The target, a Vibrio protein-N(pi)-phosphohistidine--D-fructose phosphotransferase or a domain of it: MNIVAVTSCISGVAYTYMAAELLEQHCQQRNINVVIETQGAFGSGFTLHDEDIRNADVAVLIADGDIKGFQRFDNCRQIKTDITHFLRNQLPLLKALDEIKGMPANTVKTV

The starting antibody Fv: VH: QVQLQESGPGLVKPSETLSLTCTVSGYSITGYQILNWIRQPFGKGLEWMGYIVGYSRTIFNPSLKNRVTISRDTSKNQFSLKLSSVTAADTAVYYCARISSDYNSFYWGQGTTVTVSS VL: DIQMTQSPSSLSASVGDRVTITCRASQDISIDLNWYQQKPGKAPKLLIYYADALASGVPSRFSGSGSGTDYTFTISSLQPEDIATYFCQQWLTDPWTFGGGTKLEIK

Predicted starting complex, target first:
């Protein structure tokens, strides 16, 4: 399974990176390939390449507000969650990952 | 097991640059890990100095902004602190720390004492 | 910067006593608050994260509560090994700031 993700936090740079590390660790434990774009109040880190998005089975969006370039994911399966909720409890997002690959293209789950 | 160990000179002269290195074992340093320096003057509270995240993104405590540099060397699995123009007020125990994803908290090194004295 | 006001700065109590330490944040920190124990010559040790969650291996006599700006750390029955300095710390935003500490002694 290949995923792309965006982590974004307006209130602080640290949450963006904490969420990215936590997602990467859980994906590594599951042998899931993940490429993560970090966005935040002080600008973006790495920006996803178009090829990363095209190869992805799912887009995972972990944010406390609007994500820049959201339209890039219009044709992806999507999982959306609040960054603060994800930092406290990763299980709802991980369960959604297990469920979504078998669903129609463009399925959107909010957890 | 992840371990962090500070190293560097224990004595630094006023006006010089304090330089410390944190060696990380048990994990390779990645771009998402938030790698911190924190200090504690003797008998006083803790002061967060700053962190490095990504390969070059740094954020510093504004109280130290113009004097602090934090860098990393992934080939040695190390990250470093430089504090310029030190005075006796910079005498403290210095800790390196990373953020523990399991607890959203600092995972601390052992600490090293740096004394600024003539 | 978010100022963390911790009280009391020192406290003396007997074994078996209930001990309460408070932290007040200068603005709402949304339970992004940790409590640490620090023994002399040692690095701080995490006890409580997210205001009320017990870290692994921490005895159940330790607890935390609070929300918004007001947070409380409690030892339900003080033990001799609990002699230490205790710090709160906010995680909402940088610079991350600590309370001034509470030095706990046994009578």
């Amino acid at each position: 399974m290949n995923i792309v993700a965006v982590t974004s936090c307006i209130s602080g740079v640290a949450y963006t990176y904490m969420a990215a590390e936590l997602l990467e660790q859980h994906c590594q434990q599951r042998n899931i390939n993940v490429v993560i774009e970090t966005q935040g109040a002080f600008g973006s880190g790495f920006t996803l390449h178009d090829e990363d998005i095209r190869n992805a089975d799912v887009a995972v969006l972990i944010a406390d507000g609007d994500i820049k370039g959201f339209q890039r994911f219009d044709n992806c399966r999507q999982i959306k969650t609040d960054i603060t909720h994800f930092l406290r409890n990763q299980l709802p997002l991980l369960k959604a990952l297990d469920e979504i690959k078998g669903m129609p293209a463009n399925t959107v789950k909010t957890v | 097991q992840v371990q962090l160990q500070e190293s560097g000179p224990g004595l630094v002269k006023p006006s010089e640059t304090l330089s410390l290195t944190c060696t990380v074992s048990g994990y390779s340093i990645t771009g998402y890990q938030i790698l911190n320096w924190i200090r504690q003057p003797f008998g006083k509270g803790l002061e967060w100095m700053g962190y490095i995240v990504g390969y070059s993104r740094t954020i510093f405590n504004p109280s130290l902004k113009n004097r602090v540099t934090i860098s990393r060397d992934t080939s040695k699995n190390q990250f470093s602190l430089k504090l310029s123009s030190v005075t006796a007020a910079d005498t403290a125990v210095y800790y390196c720390a990373r953020i523990s994803s399991d607890y959203n908290s600092f995972y601390w090194g052992q600490g090293t004492t740096v004394t600024v004295s003539s | 910067d978010i100022q963390m006001t911790q009280s009391p700065s020192s406290l003396s109590a007997s074994v078996g006593d209930r001990v309460t330490i408070t932290c007040r944040a200068s603005q709402d920190i949304s339970i992004d608050l940790n409590w640490y124990q620090q023994k002399p010559g040692k690095a701080p040790k995490l006890l409580i994260y997210y205001a009320d969650a017990l870290a692994s291996g921490v005895p159940s006599r330790f607890s935390g509560s609070g929300s918004g700006t007001d947070y409380t750390f409690t030892i339900s029955s003080l033990q001799p090994e609990d002699i230490a300095t205790y710090f709160c710390q906010q995680w909402l935003t940088d610079p991350w700031t600590f309370g001034g500490g509470t030095k706990l002694e046994i009578k």

The site was mostly helical. The heavy chain (HC) covered the target from V13 to E24, including Y17, M18 and E21, and reached I36 and F42. The light chain (LC) met A14, Y15 and R88. Below, antibody residues carry HC or LC and unprefixed residues are the target's, all numbered sequentially along each chain. The structures and all effects on binding came from computational prediction, with nothing measured at the bench.

The first step, HC Y51L + LC T93D, decreased predicted affinity relative to the starting design, which remained the baseline. HC Y51 in CDR-H2 had rested against A14, whereas the shorter leucine found no lasting contact. LC position 93 only grazed S11 with either side chain. Loss of the ring was the likelier cause, though the swaps were not tested separately.

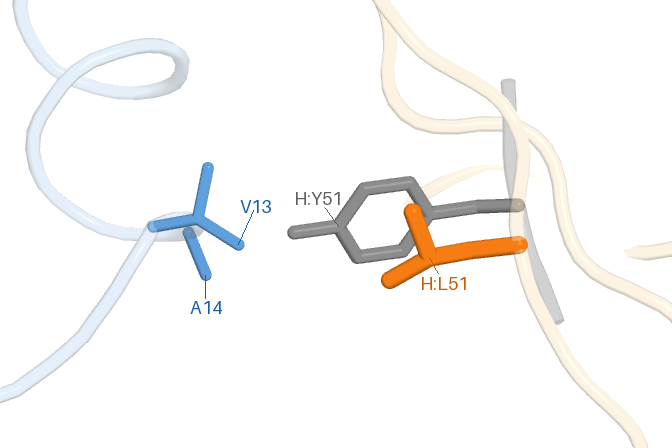
HC Y51L near V13 and A14, with the old side chain in gray, the new one in orange and target residues in blue. The close-ups each come from a single predicted structure, whose polar contacts are dashed; the text counts only contacts that most of the models share.

LC D32S came next and was disfavored by the calculation. Serine kept this CDR-L1 position's hydrogen bond to Y15, while LC D52 gained a salt bridge to R88 and LC W91 settled against Y15. These contacts did not explain the decline, although removing a negative charge near R88 may have mattered.

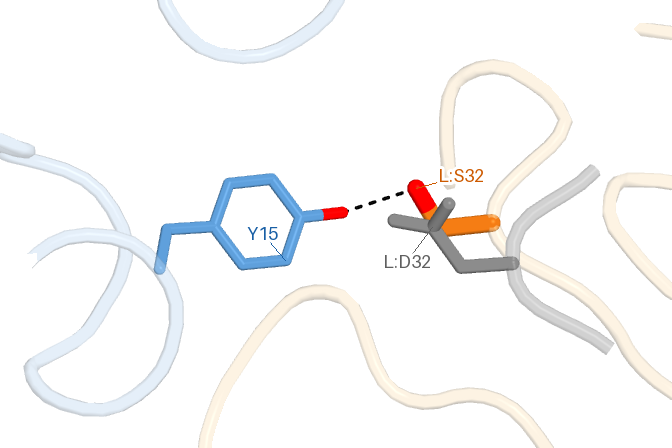
LC D32S beside Y15 of the target.

With HC Y32H, predicted affinity stayed about level. The CDR-H1 tyrosine had lain across A20, E21, E24 and I36. Histidine covered much the same surface, added Y17 and hydrogen-bonded to E24. A smaller, more polar ring apparently could do the same job, but it offered no advantage and the tyrosine stayed.

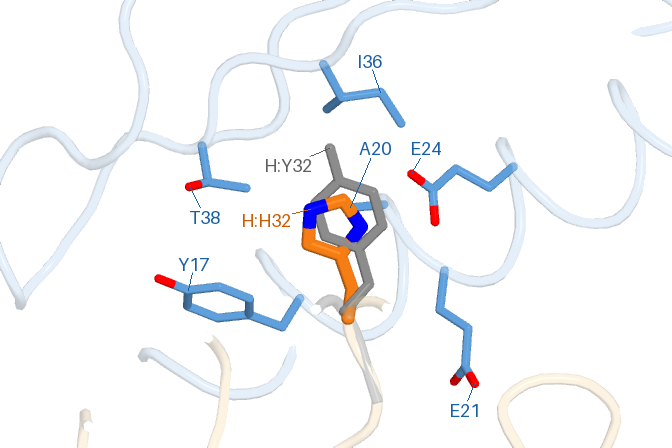
HC Y32H among Y17, A20, E21, E24 and I36.

The calculation disfavored LC Y50I. Both side chains at this CDR-L2 position leaned on R88, so the partner was unchanged. A flat aromatic ring can lie along an arginine and interact with its positive charge, which a branched aliphatic group does poorly, and that may have been the difference.

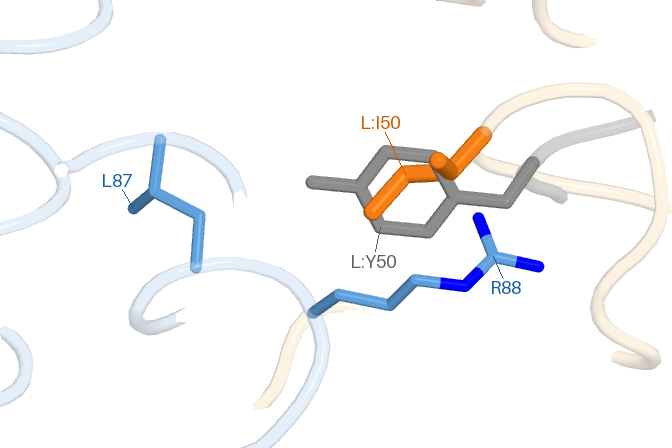
LC Y50I next to L87 and R88.

HC G31R increased predicted affinity and became the new baseline. Glycine at this CDR-H1 position had only brushed Y17. Arginine reached out to form a salt bridge with E24 and lie against F46, and neighboring HC Y32 also picked up F46, though HC I34 lost touch with M18. The gain plausibly came from placing a long, positive side chain within reach of both an acid and an aromatic ring.

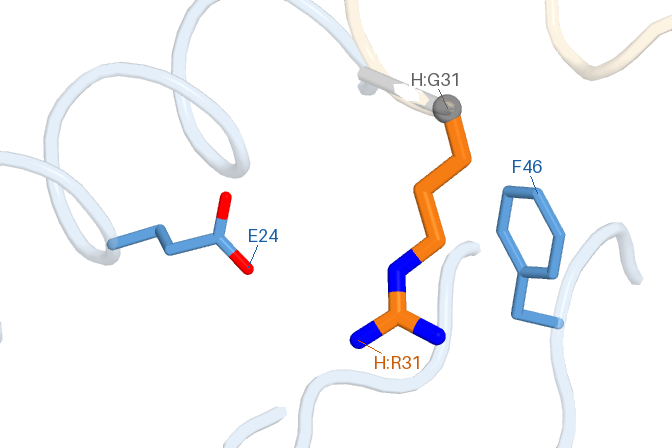
HC G31R with E24 and F46 of the target.

On that background, LC A53N made no appreciable difference to predicted affinity and was not kept. Neither alanine nor asparagine engaged the target steadily from this part of CDR-L2, consistent with a position outside the working interface.

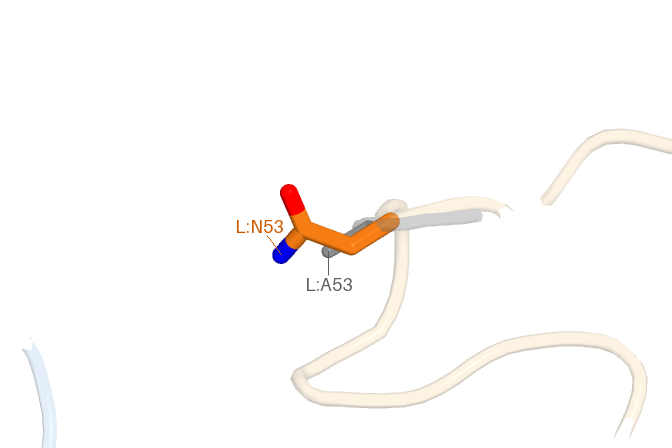
LC A53N, with no target residue close enough to be drawn.

Predicted affinity fell with HC I99L + LC Y50W. Leucine in CDR-H3 preserved the contact with M18, and tryptophan spread from R88 onto T84 and L87. Elsewhere, HC R98 gained a salt bridge to E21 and HC R57 came away from F42. The broader footprint of the tryptophan thus brought the pair no net benefit, but this step alone could not assign the loss to either swap.

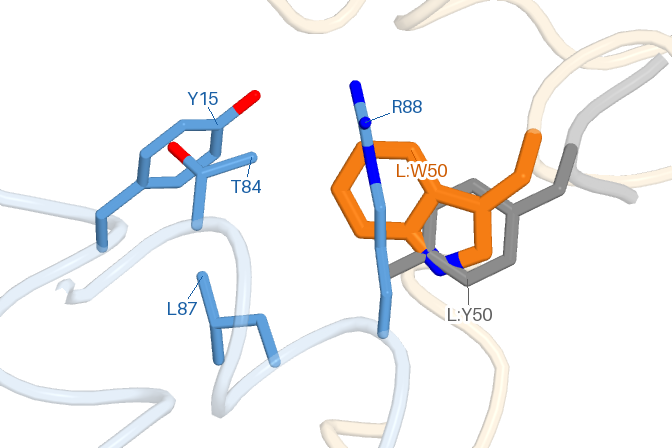
LC Y50W amid Y15, T84, L87 and R88.

HC S101P was about neutral in the calculation. The CDR-H3 serine had sat against M18 and L22 while hydrogen-bonding to E21. Proline gave up that bond but stayed in contact with the same residues, and HC R98 formed a salt bridge with E21, perhaps in compensation. The baseline kept its serine.

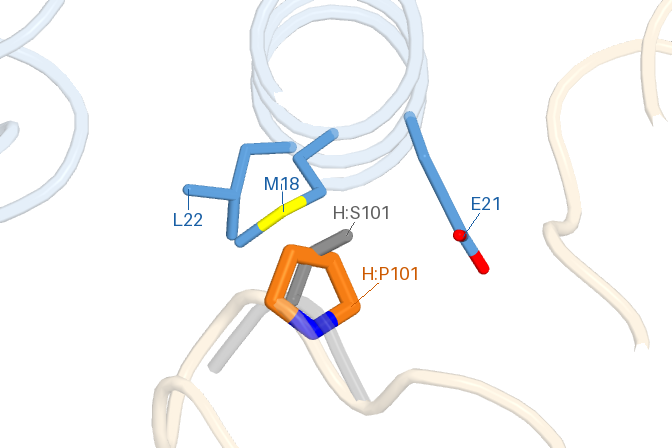
HC S101P facing M18, E21 and L22.

At the same position, HC S101R caused a large decrease in predicted affinity. Arginine retained M18 and L22 and extended to L87, but it lost the hydrogen bond to E21 and made no salt bridge in its place. A salt bridge that LC D32 made with R88 in the baseline also disappeared. Since proline had managed without the hydrogen bond, the likelier trouble was bulk and positive charge in a confined spot near R88.

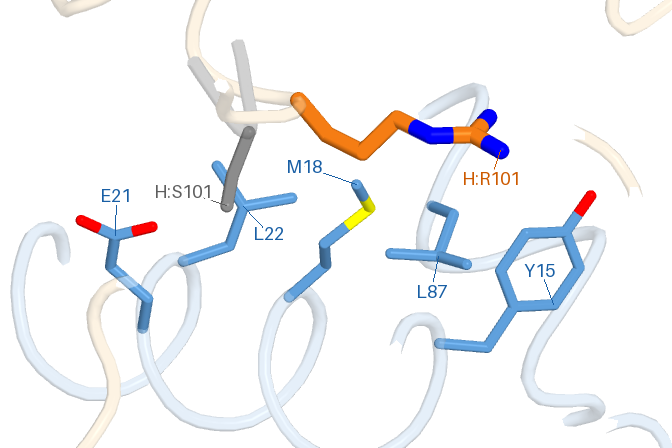
HC S101R with M18, E21, L22 and L87 around it.

HC G54D + HC R57I was favored by the calculation, and both CDR-H2 swaps joined HC G31R in the baseline. The glycine had only skimmed F46, whereas aspartate lay against Y17 and hydrogen-bonded to it. The arginine had touched V13 and F42 and bonded to the F42 backbone; isoleucine kept the F42 packing and turned to Y17. Together they appeared to suit both halves of the target tyrosine, offering a polar partner for its hydroxyl and a hydrophobic one for its ring. Neither could be credited alone.

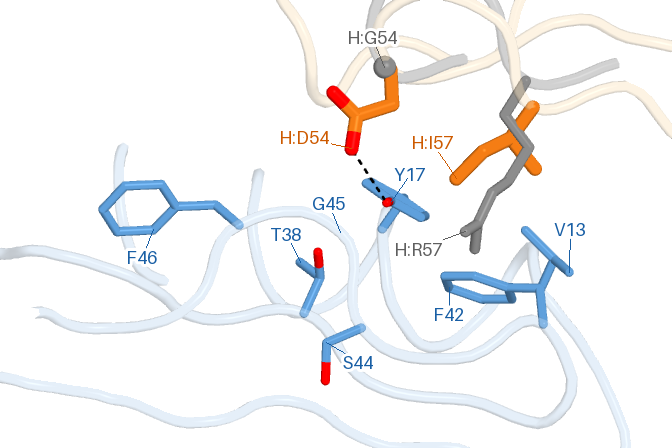
HC G54D + HC R57I near V13, Y17, F42 and F46.

The next step, HC Q33H + HC I99L, left predicted affinity essentially unchanged and was set aside. Histidine turned a glancing contact with E21 into a hydrogen bond, and leucine again took over the packing against M18. An added hydrogen bond may do little more than repay the cost of displacing water. Unless the swaps offset each other, leucine was tolerated, which pointed to LC Y50W as the earlier liability.

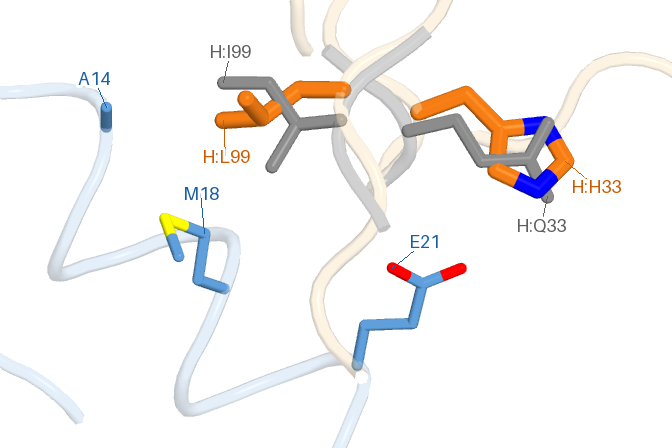
HC Q33H + HC I99L beside A14, M18 and E21.

HC V53N + HC D102H was strongly disfavored by the calculation. In CDR-H2, valine's packing against Y17 gave way to hydrogen bonds from asparagine to Y17 and the S44 backbone. In CDR-H3, histidine lost the faint contact that aspartate had made with L22. The antibody shifted on the target, and HC Y32, HC D54 and HC I57 all lost their packing against Y17. The valine may have anchored that cluster, although a contribution from HC D102H could not be excluded.

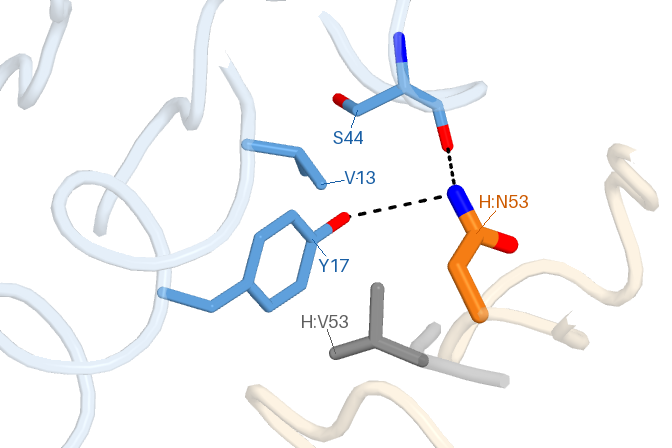
HC V53N with V13, Y17 and S44.

Predicted affinity held steady with LC S30D, which was not carried forward. The backbone at this CDR-L1 position kept its hydrogen bond to R88, and the new carboxylate added a salt bridge. R88 already had an acidic partner in LC D32, so another may have had little to contribute.

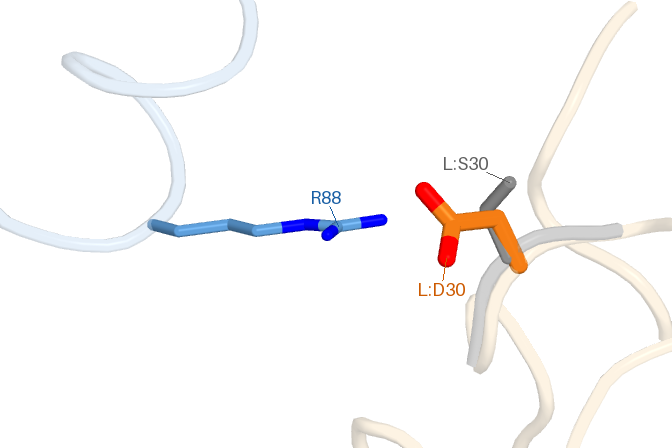
LC S30D alongside R88.

The calculation was indifferent to HC Y55E, and the baseline stood. Although its CDR-H2 neighbors gathered around Y17, this position had no persistent target contact as either tyrosine or glutamate. That probably explained why so large a change in chemistry mattered so little.

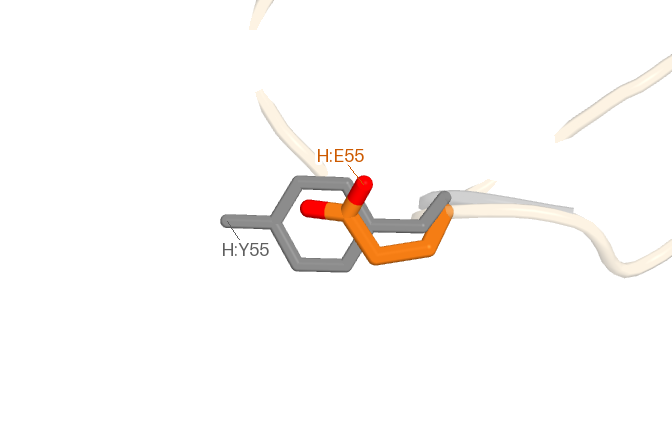
HC Y55E, with no target residue near enough to show.

HC R31G + HC I57E lowered predicted affinity. In the baseline, HC R31 no longer bridged to E24 and made only light contacts with Y17, I36, T38, G45 and F46, which glycine gave up. Glutamate traded isoleucine's packing against Y17 and F42 for hydrogen bonds to Y17 and S44, while HC D54 lost its own bond to Y17. Undoing a favorable swap and setting two acids in competition for one tyrosine could each have contributed.

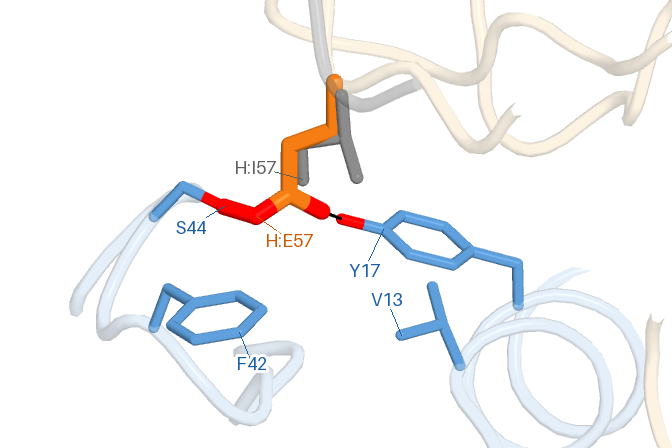
HC I57E near V13, Y17, F42 and S44.

HC Y51W was disfavored by the calculation. Tryptophan still lay against V13 and A14 but lacked the tyrosine's hydrogen bond to the A14 backbone. Farther off, HC Y32 lost its packing against Y17, HC D54 its hydrogen bond to Y17, and HC S101 its contact with M18. The larger ring may have nudged the surrounding interface out of register.

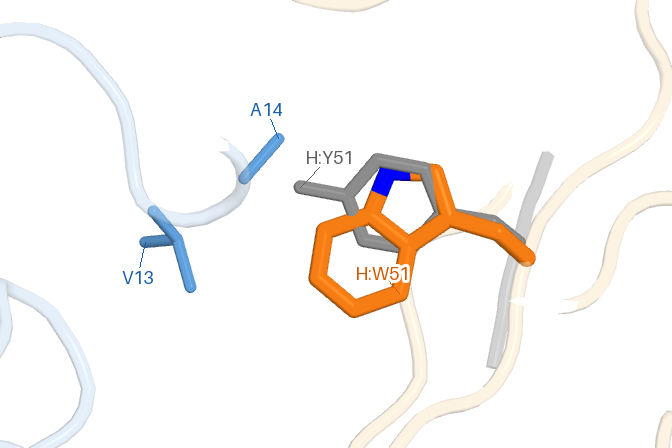
HC Y51W against V13 and A14.

The best design by predicted affinity was therefore HC G31R + HC G54D + HC R57I, with an unchanged LC and a confidently modelled interface.

Its sequence: VH: QVQLQESGPGLVKPSETLSLTCTVSGYSITRYQILNWIRQPFGKGLEWMGYIVDYSITIFNPSLKNRVTISRDTSKNQFSLKLSSVTAADTAVYYCARISSDYNSFYWGQGTTVTVSS VL: DIQMTQSPSSLSASVGDRVTITCRASQDISIDLNWYQQKPGKAPKLLIYYADALASGVPSRFSGSGSGTDYTFTISSLQPEDIATYFCQQWLTDPWTFGGGTKLEIK

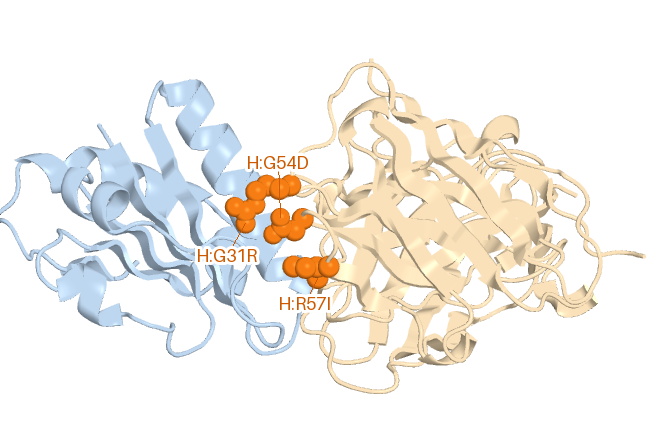
The whole final complex, with the target in pale blue, the antibody in pale orange and the side chains that differ from the start as orange spheres.

Overall, the predictions favored a binder that enclosed Y17, with hydrophobic side chains at HC 53 and HC 57, a hydrogen-bond acceptor at HC 54 and a ring at HC 32. They preferred arginine to glycine at HC 31, near E24 and F46, though its salt bridge did not persist. Tyrosine suited HC 51 against V13 and A14, while the M18 patch took an aliphatic residue at HC 99 and a compact one at HC 101. Around R88, the preferred partners were aspartate at LC 32 and tyrosine at LC 50.

The calculation argued against arginine at HC 101 and against exchanging the tyrosines at HC 51 and LC 50 for aliphatic residues or tryptophan. It also disfavored trading hydrophobic packing around Y17 for polar contacts, although that lesson, like part of the case for the tyrosines, rested on paired swaps. Extra polar bonds to E21 or R88, which already had partners, brought no predicted gain. What the predictions favored was close packing around Y17, with the existing fit at A14, M18 and R88 left intact.